Reading a nanobody interface, one round at a time

A phenylalanine on a β-strand offers its flat ring to any binder of this site, along with a patch of leucines and isoleucines and several loop arginines. The target is the RQC P-site tRNA stabilizing factor from Clostridia, or possibly one domain of it. All structures here are modelled, so read every effect on binding as a prediction rather than a measurement.

Target sequence: MRLDKFLKVSRLIPRRAVAQDVLREGLVTVNGRPAKPATRVKPGDVVVLSLGHRTIKFEVVGLAEHVTAKEAPGLYRFLED

Starting nanobody: QVQLQESGGGLVQAGGSLRLSCAASERASDLKIMGWFRQGPGKEREFAAAISLSGGSTYYADSVKGRFTISRDNDKNTVYLQMNSLKPDDTAVYYCAAGEQELERLARDSIFYEYWGQGTQVTVSS

Predicted structure:
């Protein structure tokens, strides 16, 4: 699944244009490599968002084309620093 | 679609108070968090305050703690930001924001909020 779509579907970055901008700015890595909007992700992948003042690290747990807002957090798991 | 309407901005002297309001459209059952971000002249947009709509937990930027209070009207989809002891540095456009996820680590950064108001100007004169 494209990472920009995953971020939207999981509701982590629910505005897809914002997810694309964050990715194009080089603020995201997947398994330690810089990611782009079209970067594909799969369960087990580790994603890091760099927000300047802090980072957010998560593991992809599942993929789905559509989930409800209640189901969306089940697609990922936050990781400790 | 969720629509957010801010009100209560204006001009106030330093040391004064203002109360901002943000009304959300009738989709409150899907919203889990509402909050306020602000952008001062020549500055980047920054988090000010947020409130969980399910648990009532509140979150504040260090720069506003003890001066600002976020609250919610249980009968309406409305949140309030009571701003006391205002300083010239509080001069900014204040944006209401709302999201469908209720996680503390997501509350403080604008990229995690889906819905946004148009902003209301607050100007604090010395």
């Amino acid at each position: 699944m494209r990472l920009d779509k995953f971020l939207k579907v999981s509701r982590l970055i629910p505005r897809r244009a914002v997810a694309q901008d964050v990715l194009r700015e080089g603020l995201v890595t997947v398994n330690g490599r810089p990611a782009k909007p079209a970067t594909r992700v799969k369960p087990g992948d580790v994603v890091v968002l760099s927000l300047g003042h802090r980072t957010i690290k998560f593991e992809v747990v599942g993929l789905a084309e559509h989930v409800t807002a209640k189901e969306a957090p089940g697609l990922y798991r936050f990781l400790e620093d | 679609q969720v629509q957010l309407q801010e009100s209560g901005g204006g001009l106030v002297q330093a040391g004064g108070s203002l109360r901002l309001s943000c009304a959300a459209s009738e989709r409150a059952s899907d919203l889990k968090i509402m909050g306020w971000f602000r952008q001062g002249p020549g500055k980047e947009r920054e988090f000010a305050a947020a409130i969980s709509l399910s648990g009532g937990s509140t979150y504040y930027a260090d720069s506003v703690k003890g001066r600002f209070t976020i609250s919610r009207d249980n009968d309406k989809n409305t949140v309030y930001l009571q701003m006391n002891s205002l300083k010239p540095d509080d001069t900014a456009v204040y944006y209401c924001a709302a999201g469908e996820q209720e996680l503390e680590r997501l509350a403080r950064d604008s990229i995690f909020y889906e819905y946004w108001g148009q902003g209301t100007q607050v100007t604090v004169s010395s």

Residues are numbered sequentially along each chain, not by an antibody scheme. The nanobody starts out using mainly its CDR3 loop. Its Leu103, Arg105 and Leu106 lie against target Phe78, its Ile111 and Phe112 cover the aliphatic patch, and its Glu100 and Asp109 form salt bridges with target Arg11 and Arg54, respectively. Each round mutates the best design so far, called the parent, and is judged against it.

Round 1. Hypothetically, would G99N make this nanobody worse at binding the target or better?

Result: Better, by prediction. Gly99 in CDR3 has no stable contact, whereas asparagine brushes target Pro14. Meanwhile, binder Leu106 loses touch with target Leu12, so the contacts hardly explain the gain. G99N is carried forward.

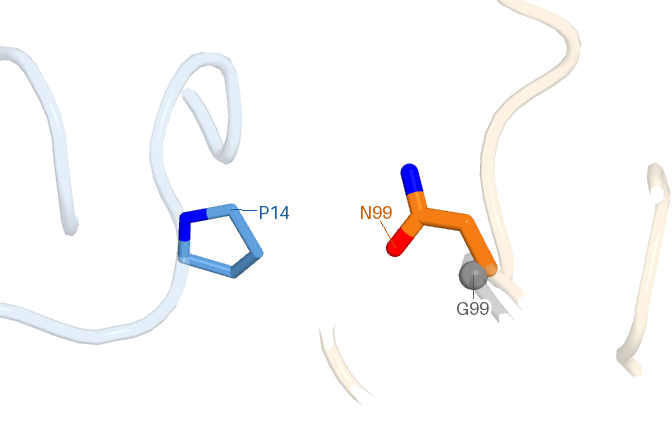
G99N beside target Pro14, with the old side chain in gray, the new one in orange and the target in blue. Each close-up shows one of several predicted models, with close polar atoms joined by dashes; the discussion ignores those that don't recur across predictions.

Round 2. In which direction does D30S shift affinity for the target?

Result: Downward; predicted affinity drops sharply. Asp30 in CDR1 makes no lasting contact with the target, yet with serine the nanobody cannot be placed reliably. The contacts offer no explanation, and the parent stands.

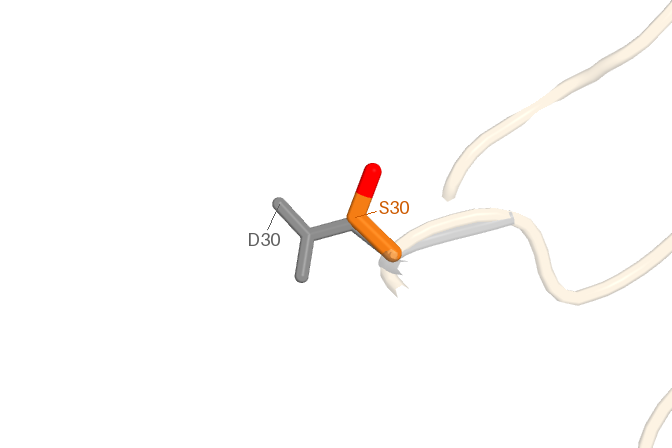
D30S laid onto the parent's pose, with no target residue near enough to draw.

Round 3. Does the S110Y variant enhance binding?

Result: No, it greatly reduces predicted binding. Ser110 in CDR3 only grazes target Arg15, and the tyrosine variant has no dependable pose. A bulky ring may disturb the loop between the binder's Asp109 and Ile111, both of which touch the target.

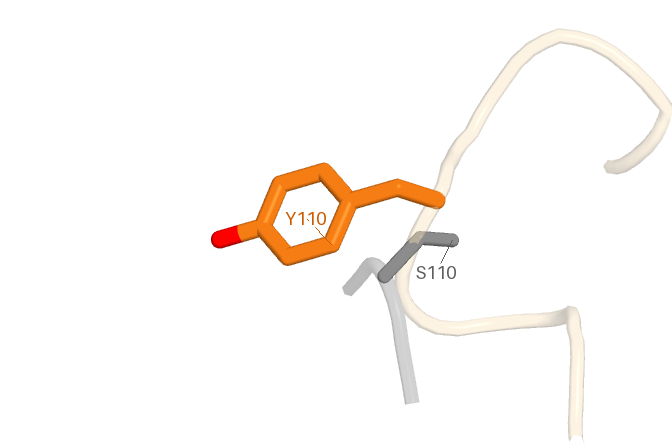
S110Y, with no target residue within drawing range.

Round 4. Tighter or looser binding after D109S?

Result: Much looser, in the model. Asp109 in CDR3 rests on target Leu51 and pairs its negative charge with target Arg54. Neutral serine cannot form that salt bridge, which may be why no convincing complex emerges.

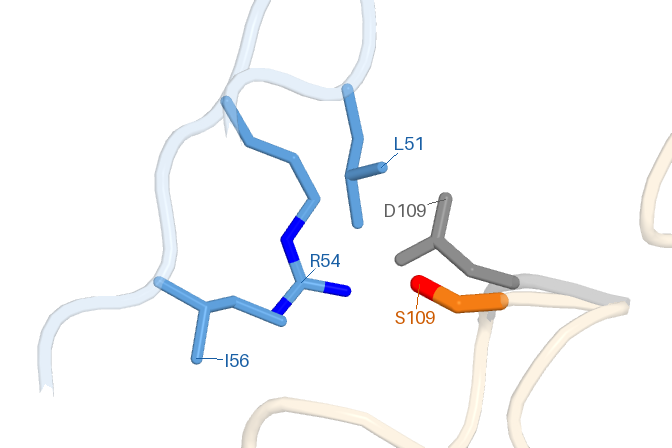
D109S on the parent's pose, with target Leu51, Arg54 and Ile56.

Round 5. Would L103P make binding worse or better?

Result: Worse, as computed. In this parent, CDR3's Leu103 lightly touches target Tyr76, while proline keeps no steady contact. Binder Glu100 also loses its salt bridge to target Arg11, and binder Phe112 leaves target Ile56. Proline restricts the backbone, so it plausibly distorts the loop on both sides.

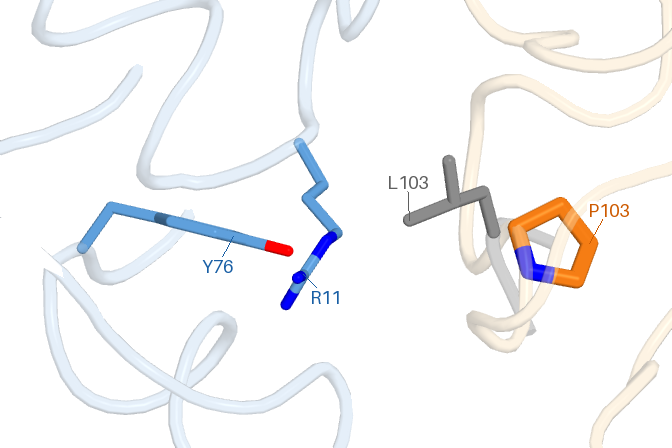
L103P with target Arg11 and Tyr76.

Round 6. Which way does F112L move affinity?

Result: Downward; affinity is expected to fall steeply. Phe112 in CDR3 nestles among target Ile13, Leu49, Leu51 and Ile56, and with leucine the pose becomes uncertain. Both side chains are hydrophobic, which suggests that spanning this patch takes the ring's size and shape.

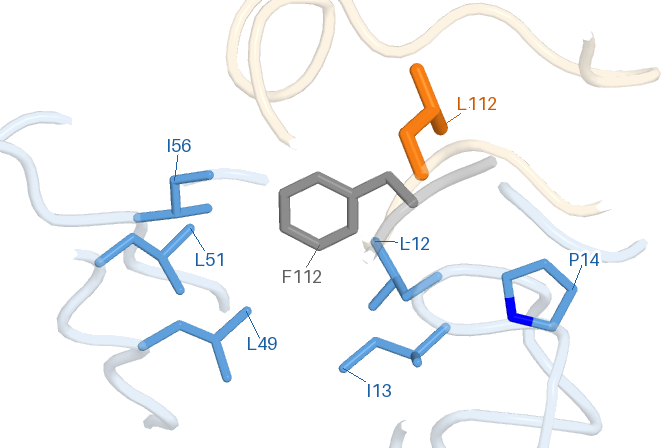
F112L on the parent's pose, among target Leu12, Ile13, Pro14, Leu49, Leu51 and Ile56.

Round 7. Does L103W/L106I strengthen binding to the target?

Result: No, it reduces modelled binding. In CDR3, Trp103 trades leucine's light touch on target Tyr76 for a hydrogen bond and lies against target Pro73 and Phe78. Binder Glu100 gains contact with target Ala69, and binder Arg105 hydrogen-bonds to the backbone of target Leu79. Binder Ile106, however, keeps target Phe78 but loses Ile56. Added contacts need not mean a better fit, and neither mutation can be blamed alone.

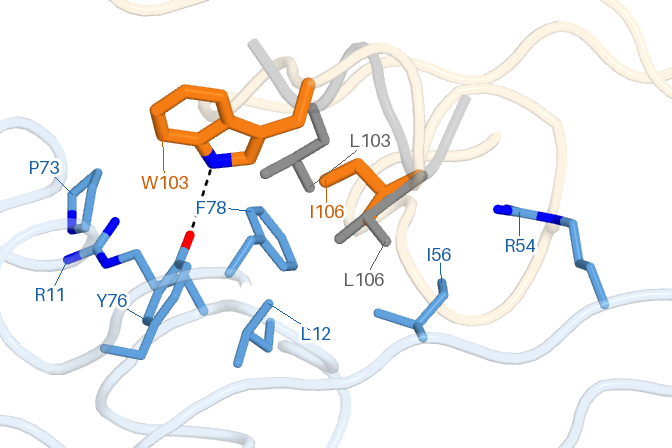
L103W/L106I with target residues including Ile56, Pro73, Tyr76 and Phe78.

Round 8. Is binding tighter or looser with Q101Y?

Result: Far looser, by prediction. Gln101 in CDR3 sits against target Arg11 and Pro73, while the tyrosine variant finds no reliable placement. A rigid ring may not fit where the slender, flexible glutamine does.

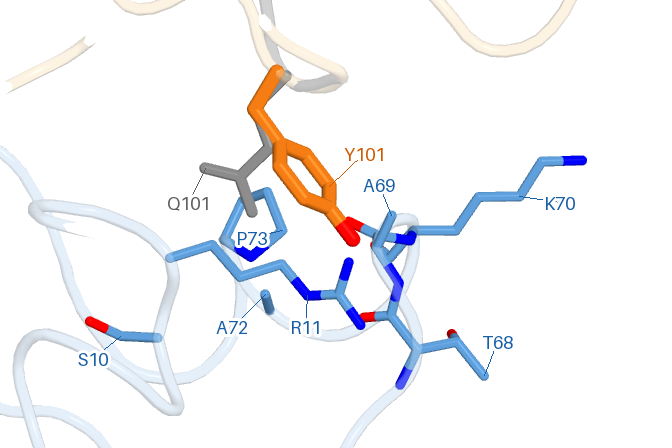
Q101Y on the parent's pose, near target Arg11, Ala69 and Pro73.

Round 9. Hypothetically, is the nanobody a worse or a better binder with D109V?

Result: Far worse, in the model. The nanobody adopts a different pose, in which its Val109 meets target Ile13 instead of Leu51 and Arg54. Like serine, valine lacks the charge, supporting the idea that the salt bridge helps set the binder's orientation.

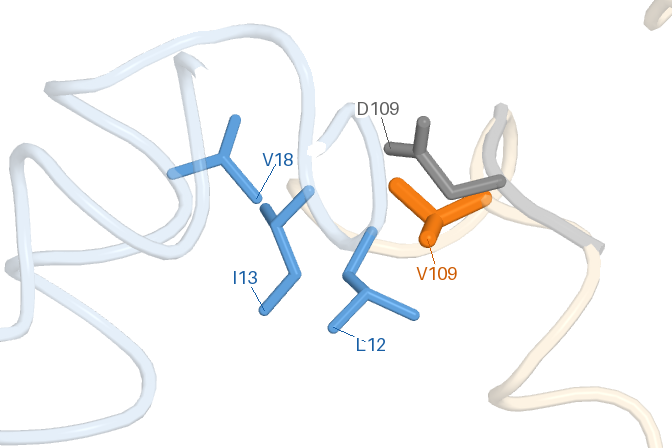
D109V with the parent laid onto the variant's pose, showing target Leu12, Ile13 and Val18.

Round 10. What shift in affinity would you predict for L106M/E114F?

Result: Downward; computed affinity drops a long way. In the parent's CDR3, Leu106 contacts target Ile56 and Phe78, and Glu114 leans on target Pro14. The variant gives no trustworthy pose. The more flexible methionine, the swap of an acid for a ring, or both could be responsible.

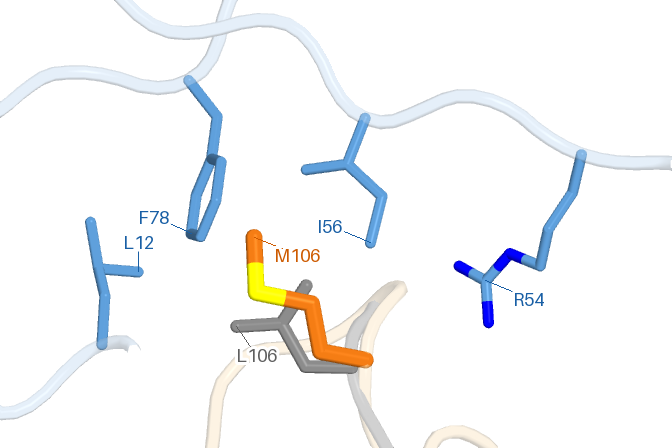
L106M on the parent's pose, with target Leu12, Arg54, Ile56 and Phe78.

Round 11. Does the Q101D/F112T variant enhance binding?

Result: No, predicted binding is much reduced. Binder Asp101 stays on target Arg11 but exchanges Pro73 for Ala69. Binder Thr112 merely skims target Leu12 and Pro14, giving up the patch that phenylalanine covers. Binder Leu103 gains target Leu12, but binder Leu106 and Ile111 lose target Phe78 and Val22, respectively. Round 6 makes the missing ring a likely contributor, though this pair does not isolate it.

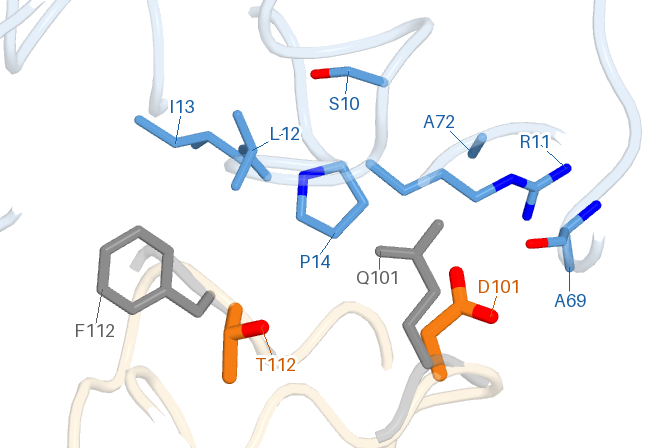
Q101D/F112T with target residues including Arg11, Leu12, Ile13, Pro14 and Ala69.

Round 12. Tighter or looser after L106W?

Result: Much looser, as modelled. Tryptophan touches target Ile56 and Phe78 just as leucine does, but neighbouring binder Arg105 loses both its backbone hydrogen bond to target Arg54 and its contact with Phe78. The larger side chain seems to fit at its neighbour's expense.

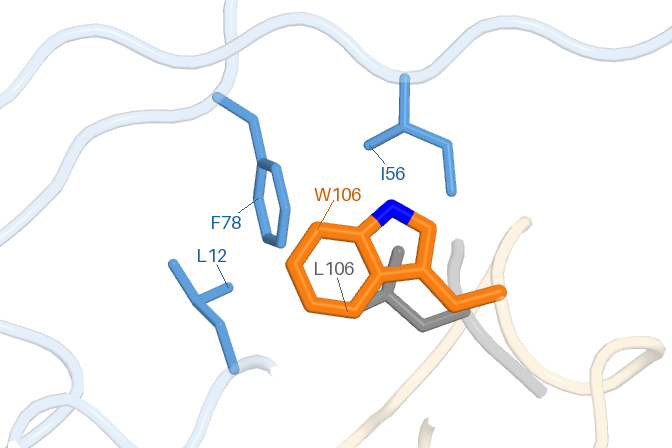
L106W with target Leu12, Ile56 and Phe78.

Round 13. Would N99E leave the nanobody worse or better at binding?

Result: Far worse, by prediction. Binder Asn99 only brushes target Pro14, yet glutamate leaves the complex without a well-defined pose. Its extra length or charge may be awkward at the base of CDR3.

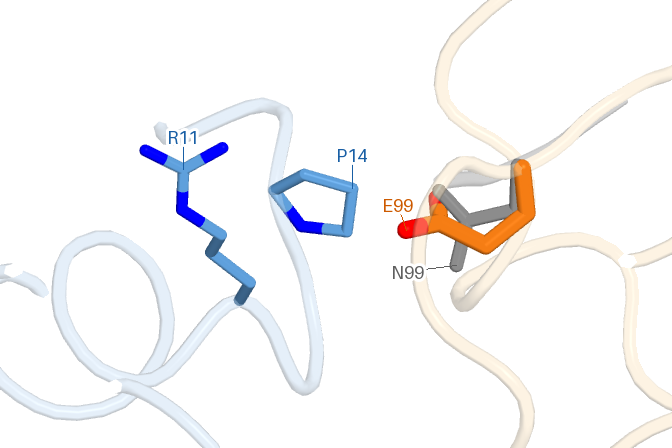
N99E on the parent's pose, with target Arg11 and Pro14.

Round 14. In which direction does D109Y push affinity?

Result: Downward; predicted affinity falls heavily. Tyrosine removes the charge that pairs with target Arg54 and adds bulk beside target Leu51, and no reliable pose results. Small polar, branched and aromatic replacements have all fared badly here, pointing to the lost carboxylate as the common cause.

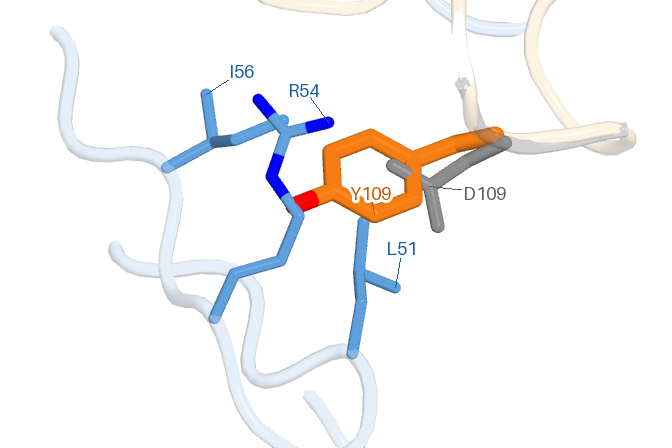
D109Y on the parent's pose, beside target Leu51, Arg54 and Ile56.

Round 15. Does Q101M improve binding to the target?

Result: No, it is expected to weaken binding greatly. Methionine is about as long and flexible as the glutamine lying against target Arg11 and Pro73, yet the variant cannot be placed with confidence. Together with Q101Y, this suggests that the polar amide matters, beyond size alone.

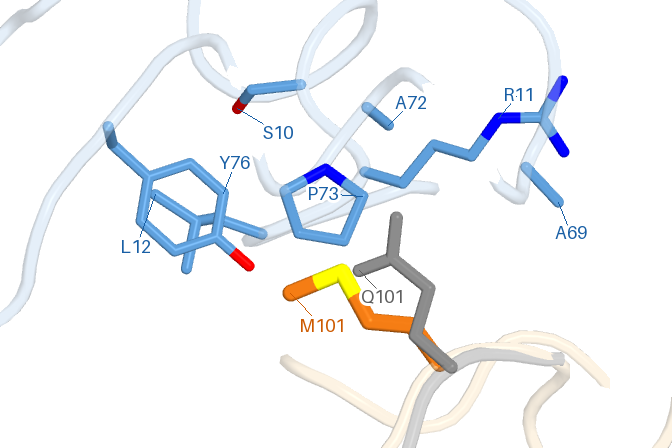
Q101M on the parent's pose, near target Arg11, Ala69, Pro73 and Tyr76.

Round 16. Does N99S tighten or loosen binding?

Result: It loosens modelled binding severely, and the pose is uncertain. Asparagine thus outperforms glycine, serine and glutamate at binder position 99. Its faint contact with target Pro14 cannot account for that, though a role in shaping CDR3 might.

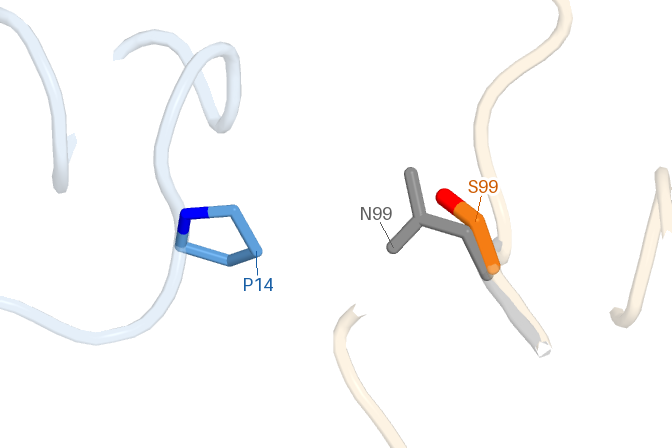
N99S on the parent's pose, with target Pro14.

Round 17. Hypothetically, would L103A/Y113F make for worse binding or better?

Result: Better, as computed. In CDR3, Ala103 grazes target Phe78 where leucine grazes Tyr76. Phe113 keeps tyrosine's hydrogen bond to target Arg15, which uses the backbone and needs no hydroxyl. Binder Leu106 regains target Leu12, and binder Arg105 hydrogen-bonds to the backbone of target Leu79. A smaller residue at 103 may let the loop settle, but the credit belongs to the pair, and both are carried forward.

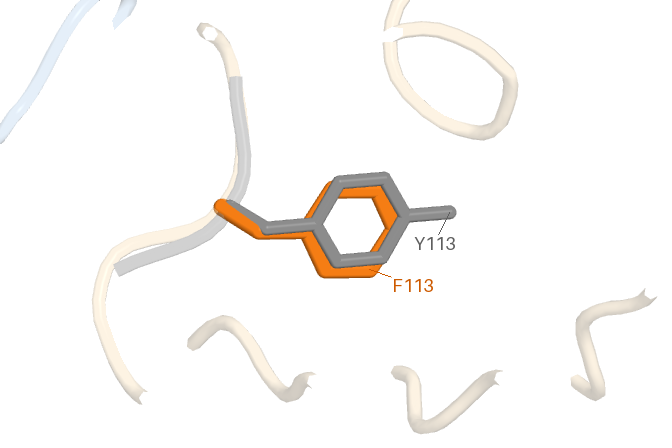
Y113F, with no target residue close enough to show.

Round 18. Which way does S52R shift affinity?

Result: Upward; predicted affinity rises. Neither serine nor arginine at this CDR2 position holds a steady contact with the target, although binder Ala103 now rests more fully on target Phe78. The effect may be indirect, and the contacts do not reveal its cause. S52R is kept.

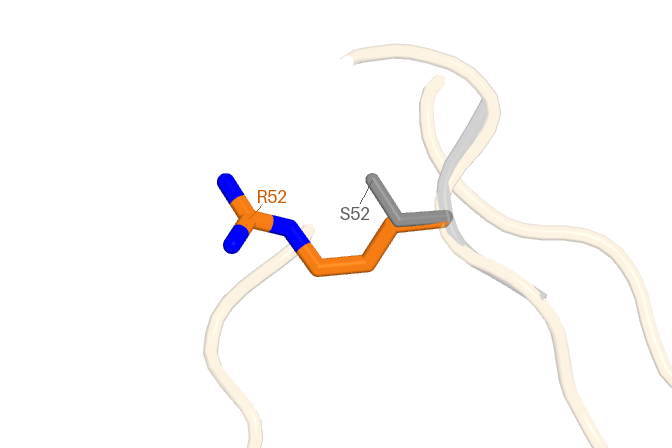
S52R, with no target residue near enough to draw.

The best design is S52R/G99N/L103A/Y113F. It is predicted to bind far better than the starting nanobody, and its interface is modelled with confidence.

Final sequence: QVQLQESGGGLVQAGGSLRLSCAASERASDLKIMGWFRQGPGKEREFAAAIRLSGGSTYYADSVKGRFTISRDNDKNTVYLQMNSLKPDDTAVYYCAANEQEAERLARDSIFFEYWGQGTQVTVSS

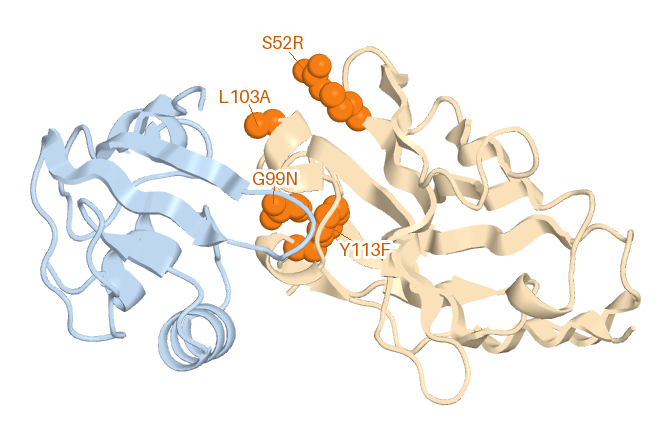
The whole final complex, with the target in pale blue, the nanobody in pale orange and the side chains that differ from the start as orange spheres.

Against this target, the predictions favor a CDR3 that combines closely fitted hydrophobic residues with complementary charges. The binder's Phe112 supplies a ring for target Ile13, Leu49, Leu51 and Ile56, its Ile111 covers target Val18 and Val22, and its Leu106 fits against target Leu12 and Phe78. Acids at binder positions 100 and 109 pair with target Arg11 and Arg54, and Asp109 also hydrogen-bonds to target His53. Binder Arg105 lies on target Phe78 and pairs with Glu80, while binder Gln101 hydrogen-bonds to the backbone of target Ala69.

The predicted gains come from positions with little side-chain contact: asparagine at 99, arginine at 52, and alanine at 103 together with phenylalanine at 113. The models disfavor removing the charge at 109, shrinking the ring at 112, replacing the amide at 99 or 101, and placing tryptophan at 106 or proline at 103. They also disfavor D30S and S110Y, so a residue that scarcely meets the target is not necessarily free to change.